The starting design was a 126-residue nanobody (VHH) directed against a RelE family toxin of a type II toxin-antitoxin system from Roseobacteraceae. The target sequence may represent one domain of that protein.

Target sequence: MKFEILFRSAAMKQFQALSKTDQRLVAAKIDKLGEDASPAGSKKLKGHDSLWRIRSGSLRVVYLQPDSEGRIFILKIGNRGRIYRNL

Starting design: EVQLLESGGGLVQAGDSLRLSCAASGRTSGILNMGWFRQAPGKEREFVAAIHLLLGDTYYADSVKGRFTISRDNAKNTVYLQMNSLKPEDTAIYYCAAASSFSTHLEGLKERYLYWGQGTQVTVSS

All structures and binding outcomes described here were computed, and none was checked by experiment. Residues are numbered sequentially along each chain, not by an antibody numbering scheme.

The nanobody sat with all three CDRs against a strand and a helical surface of the target. In CDR1, Leu32 rested on target Phe7 and Met12. In CDR2, Leu54 lay against target Met12, Phe15 and Gln16, while Leu55 met Phe15, Arg24 and Ala27 and hydrogen-bonded through its backbone to Arg24. Binder Asp57 formed a salt bridge with the same arginine.

In CDR3, Phe102 lay among target Ile5, Phe7, Phe15, Ala27, Ile30 and Asp31, and shared a backbone-to-backbone hydrogen bond with Ile5. Binder Ser101 and Ser103 touched target Glu4 and Met1, respectively, and Thr104 hydrogen-bonded to target Asp31. Each variant was built on, and compared with, the best design at that point, called the template.

## Variant 1: L32Y/A99S

Against the target, L32Y/A99S made for a better predicted binder. Leu32 had offered only nonpolar contact with target Phe7 and Met12. Tyr32 lay against Ile5 and Phe7 and hydrogen-bonded to the Ile5 backbone, a combination that suits a strand presenting both hydrophobic side chains and free backbone groups. Position 99, in CDR3, had no persistent target contact as either alanine or serine.

The pose also shifted. Binder Leu55 reached target Gln23, and the Ser103 backbone bonded to target Asp31. Leu54 left target Gln16, and the backbone hydrogen bonds from Leu55 to target Arg24 and from Phe102 to target Ile5 were lost. The contacts suggested a role for the tyrosine, but the two replacements were not separated, so neither could be credited alone. Both entered the template.

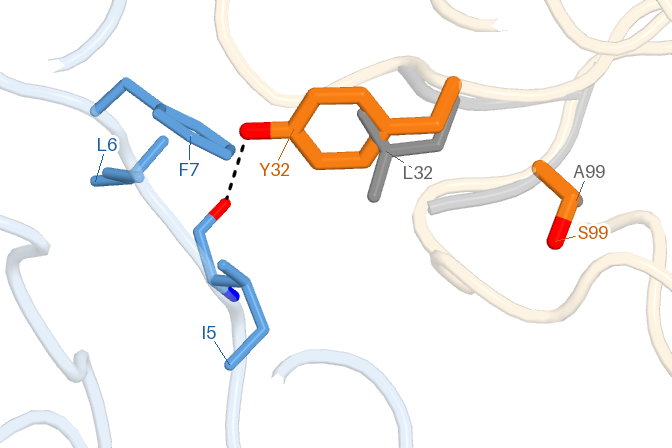
L32Y/A99S near target Ile5, Leu6 and Phe7, with the old binder laid onto the new pose, old side chains in gray, new ones in orange and target residues in blue. In every panel, a dashed line is a polar contact in that particular model; the text follows the consensus of the predictions, so the two can differ.

## Variant 2: Y32E

In the Y32E variant, the predicted association with the target was far weaker than in the template. The complex could not be modelled reliably, so no contacts could be assigned to Glu32. Glutamate lacks the ring that had rested on target Ile5 and Phe7, and a charge beside these nonpolar residues would probably be costly to bury. Tyr32 was retained.

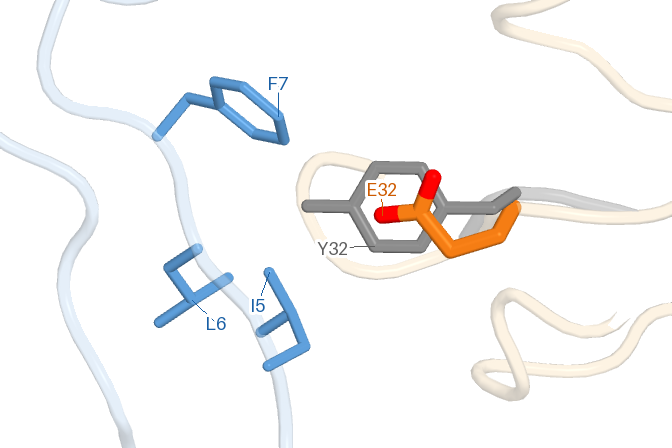
Y32E beside target Ile5, Leu6 and Phe7, with the variant laid onto the earlier design's pose.

## Variant 3: L54H

Predicted binding with L54H held at about the template's level. Leu54 had contacted target Phe7, Met12 and Phe15. His54 kept only Met12 and added a hydrogen bond from its backbone to Gln16.

Nearby, binder Asp57 switched its salt bridge from target Arg24 to Lys20, and Leu55 exchanged target Ala27 for Gln16. Target Asp31 gained a hydrogen bond with binder Ser101 but lost its packing with Phe102. The new polar interactions may have roughly offset the lost nonpolar ones. The template was unchanged.

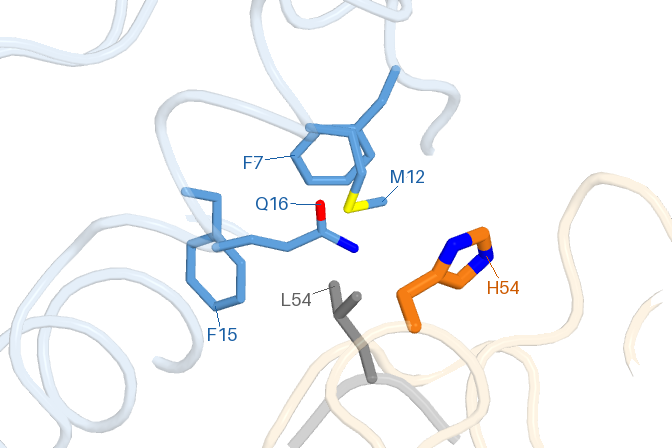
L54H with target Phe7, Met12, Phe15 and Gln16.

## Variant 4: L55I

The sequence containing L55I was predicted to bind the target more tightly. In the template, Leu55 lay against target Phe15, Gln23 and Ala27. Ile55 kept the first two, touched Arg24 in place of Ala27, and formed a hydrogen bond from its backbone to Lys20.

In CDR3, Phe102 gained contact with target Phe15, and both Ser101 and the Phe102 backbone bonded to target Asp31. Binder Leu54 lost contact with target Phe7. Isoleucine is as hydrophobic as leucine but branches closer to the backbone, a shape that may have seated CDR2 better on the helical surface. L55I was carried forward.

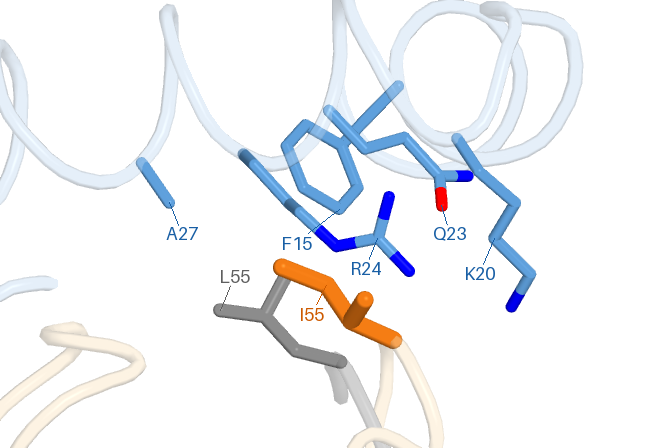
L55I with target Phe15, Lys20, Gln23, Arg24 and Ala27.

## Variant 5: S103G

S103G, compared with the template, was predicted to enhance affinity for the target. Ser103 in CDR3 had both rested against target Asp31 and bonded to it through the backbone, and Gly103 kept only the hydrogen bond. Asp31 also lost its hydrogen bond with binder Ser101 and its packing with Phe102.

Because contacts were only lost, they did not readily explain the gain. Glycine may have relieved crowding around the aspartate or allowed the loop a more favorable backbone conformation. S103G joined the template.

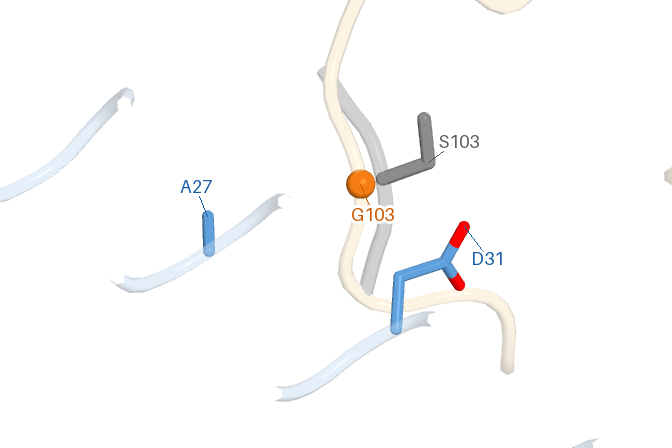
S103G with target Ala27 and Asp31.

## Variant 6: N33H

Against the target, N33H made for a worse binder in the prediction. Neither Asn33 nor His33 maintained contact with the target, and the only difference at the interface was a new salt bridge between binder Arg27 and target Glu4, which did not account for the decline. The larger ring may have disturbed CDR1 next to Tyr32. The replacement was dropped.

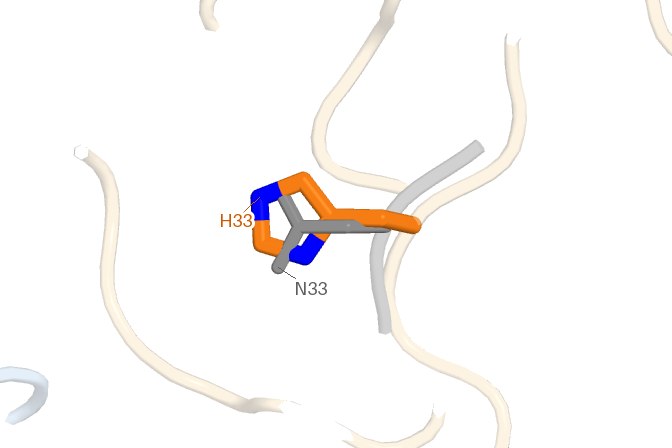
N33H, with no target residue close enough to be drawn.

## Variant 7: L54I

In the L54I variant, the modelled interaction with the target was stronger than in the template. Leu54 and Ile54 both lay against target Met12 and Phe15, so the identity of the contacts did not explain the difference. Isoleucine may have fitted this nonpolar patch more closely or restrained CDR2 in a useful conformation. L54I was carried forward.

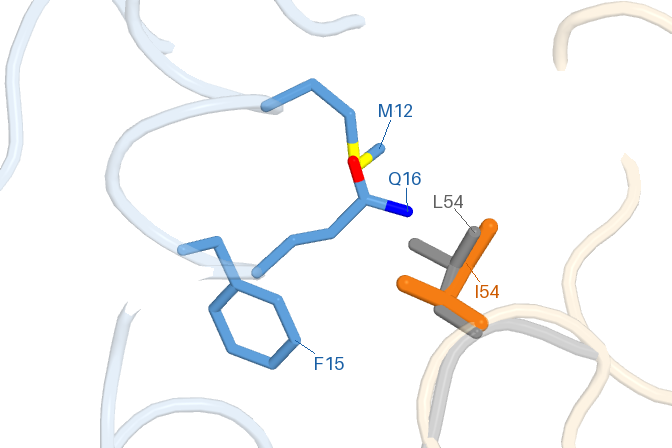
L54I with target Met12, Phe15 and Gln16.

## Variant 8: S100D

With S100D, predicted binding stayed about the same. Ser100 in CDR3 had only grazed target Met1, whereas Asp100 made fuller contact with it. That methionine lies in a loop at the very start of the target chain, where additional contact apparently counted for little. The template kept Ser100.

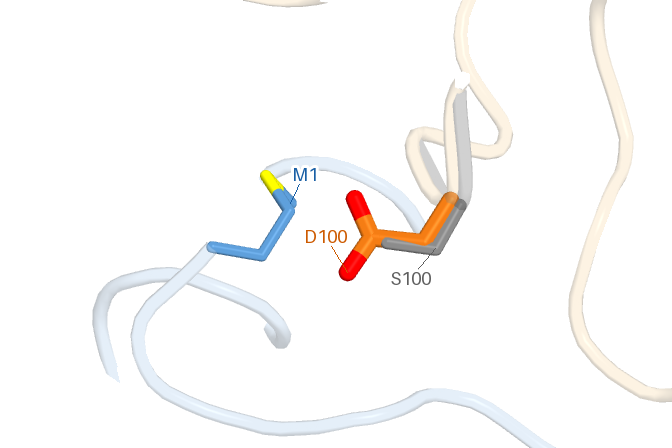
S100D with target Met1.

## Variant 9: S101A

The sequence containing S101A was expected to bind the target about as tightly as the template. Serine and alanine at this CDR3 position both made only marginal contact with target Met1 and Asp31. The serine's hydrogen bond to Asp31 had already disappeared with S103G, so its hydroxyl probably had little left to contribute. S101A was not adopted.

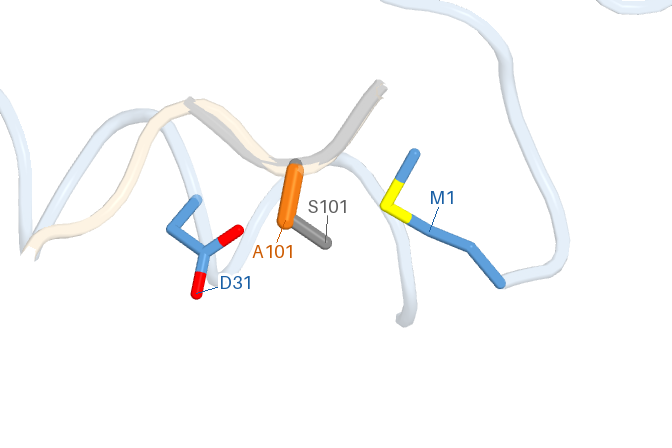
S101A with target Met1 and Asp31.

## Variant 10: D57T

D57T was predicted to reduce affinity for the target relative to the template. Asp57 in CDR2 had formed a salt bridge with target Arg24, which the neutral Thr57 scarcely reached. Loss of the charge pair was the likely cause, since a hydroxyl is a poor substitute for a carboxylate opposite arginine. Asp57 was retained.

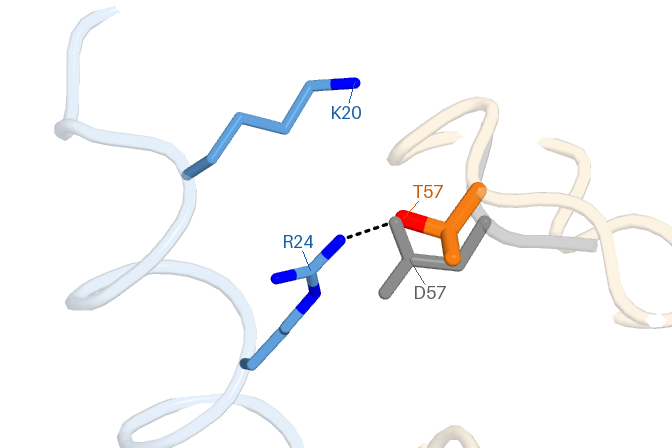
D57T with target Lys20 and Arg24.

## Variant 11: S101E

Against the target, S101E yielded a poorer predicted binder. Where Ser101 had only brushed target Met1 and Asp31, Glu101 placed a negative charge close to target Asp31 and Glu35. Since alanine had been tolerated here, repulsion from this acidic patch was a more plausible cause than loss of the serine hydroxyl. The template was unchanged.

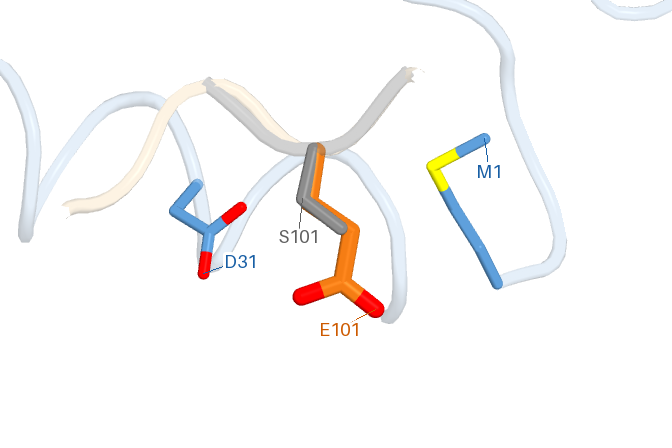
S101E with target Met1 and Asp31.

## Variant 12: I55T

In the I55T variant, the computed association with the target was weaker than in the template. Thr55 preserved the contacts of Ile55 with target Phe15 and Gln23, as well as the backbone hydrogen bond to Lys20, so no lost contact explained the result. Threonine shares the branching of isoleucine but is smaller and more polar, which suggested that the position needed hydrophobic bulk as well as shape. Ile55 was retained.

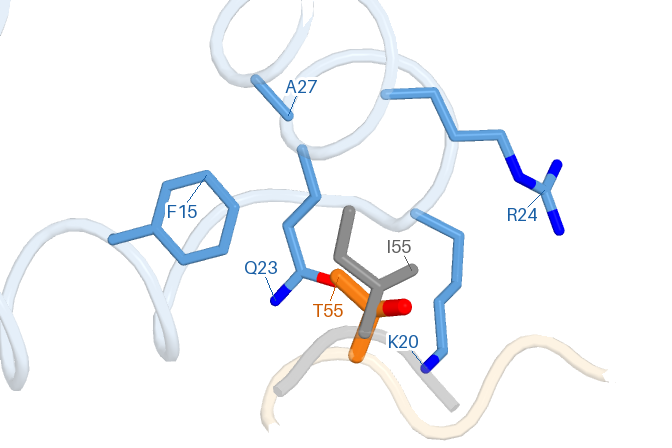
I55T with target Phe15, Lys20, Gln23, Arg24 and Ala27.

## Variant 13: Y32V

Predicted binding with Y32V worsened sharply. Val32 made only glancing contact with target Met12, giving up the tyrosine's packing against Ile5 and Phe7 and its hydrogen bond to the Ile5 backbone.

The pose shifted, and the backbone hydrogen bonds from binder Ile55 to target Lys20 and from Phe102 and Gly103 to target Asp31 were all lost. Binder Ser101 now touched and hydrogen-bonded to target Glu4, and Phe102 recovered its original backbone bond with target Ile5, but these did not compensate. Together with Y32E, this suggested that the tyrosine's reach, ring and hydroxyl helped set the pose of the whole nanobody. Tyr32 stayed in the template.

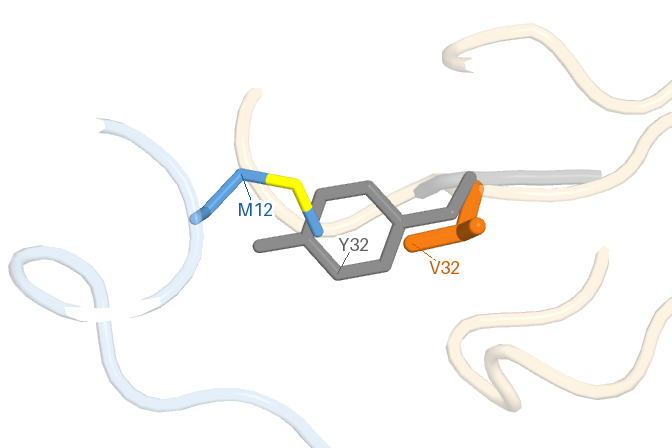
Y32V near target Met12, with the old binder laid onto the new pose.

## Variant 14: R27N

The sequence containing R27N bound the target with roughly unchanged tightness in the model. Neither Arg27 nor Asn27 in CDR1 had a lasting target contact. The salt bridge to target Glu4 seen in the N33H variant was absent from the template, so removing the charge presumably cost little. R27N was not carried forward.

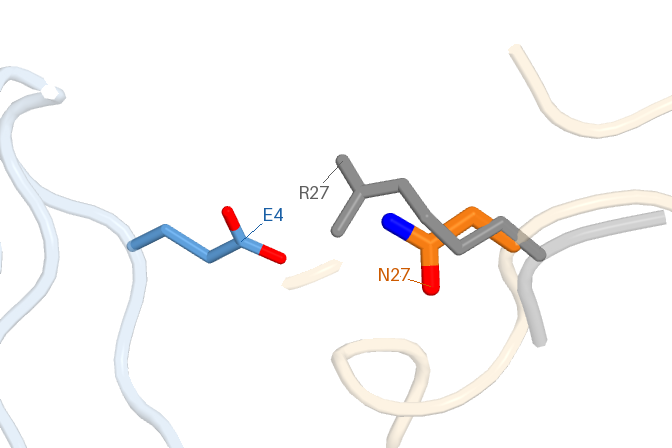
R27N with target Glu4.

## Variant 15: F102W

F102W, compared with the template, was predicted to reduce affinity for the target greatly. Phe102 had nestled among target Phe7, Phe15, Ala27 and Ile30, with its backbone bonded to Asp31. No dependable placement of the nanobody was obtained with Trp102, leaving its contacts unknown. The larger indole probably could not fit the hydrophobic pocket that had accommodated a phenyl ring. Phe102 was retained.

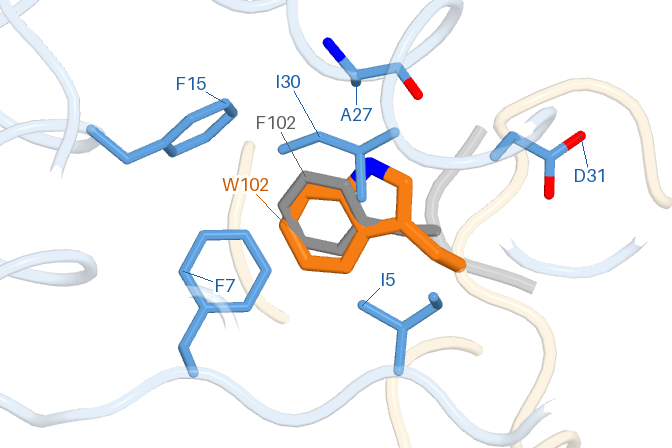
F102W with target Ile5, Phe7, Phe15, Ala27, Ile30 and Asp31.

## Variant 16: D57Y

Against the target, D57Y made for a weaker predicted binder. Tyr57 lay against target Arg24 but could not reproduce the salt bridge of Asp57. Aromatic rings often pair well with arginine, yet here both a small and a large neutral side chain fell short, pointing to the negative charge as the useful feature. The replacement was dropped.

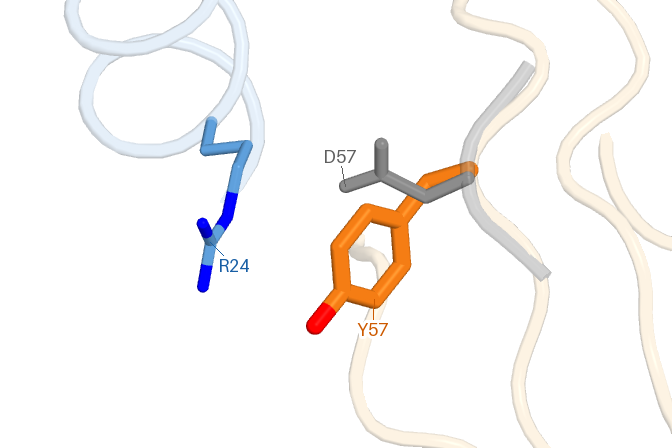
D57Y with target Arg24.

## The final design

The best design overall was the template established by variant 7, carrying L32Y/L54I/L55I/A99S/S103G. It was predicted to bind far better than the starting design, and its interface was modelled with confidence.

Final design: EVQLLESGGGLVQAGDSLRLSCAASGRTSGIYNMGWFRQAPGKEREFVAAIHLIIGDTYYADSVKGRFTISRDNAKNTVYLQMNSLKPEDTAIYYCAASSSFGTHLEGLKERYLYWGQGTQVTVSS

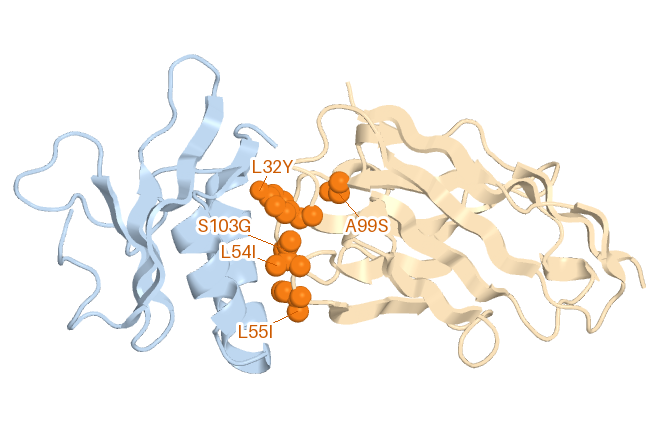
The whole final complex, with the target in pale blue, the binder in pale orange and the side chains that differ from the start as orange spheres.

## What the target wants from a binder

The predictions favored aromatic side chains at two binder positions: tyrosine at 32, covering target Ile5 and Phe7 and bonding to the Ile5 backbone, and phenylalanine at 102, among target Phe7, Phe15, Ala27 and Ile30. In CDR2 they favored isoleucine at 54, against target Met12 and Phe15, and at 55, against Phe15 and Gln23 with a backbone bond to Lys20.

Around this hydrophobic core, the predictions favored an acidic residue at binder position 57, opposite target Arg24, and glycine at 103. Target Asp31 was held by the backbones of Phe102 and Gly103 and by a salt bridge with binder Arg112, a position that was never varied. Binder positions 27, 100 and 101 tolerated asparagine, aspartate and alanine, respectively, without a clear predicted gain.

The predictions argued most strongly against a small or acidic side chain at binder position 32 and a larger ring at 102. They also disfavored a small polar residue at 55, loss of the charge at 57, histidine at 33, and a negative charge at 101, close to target Asp31 and Glu35.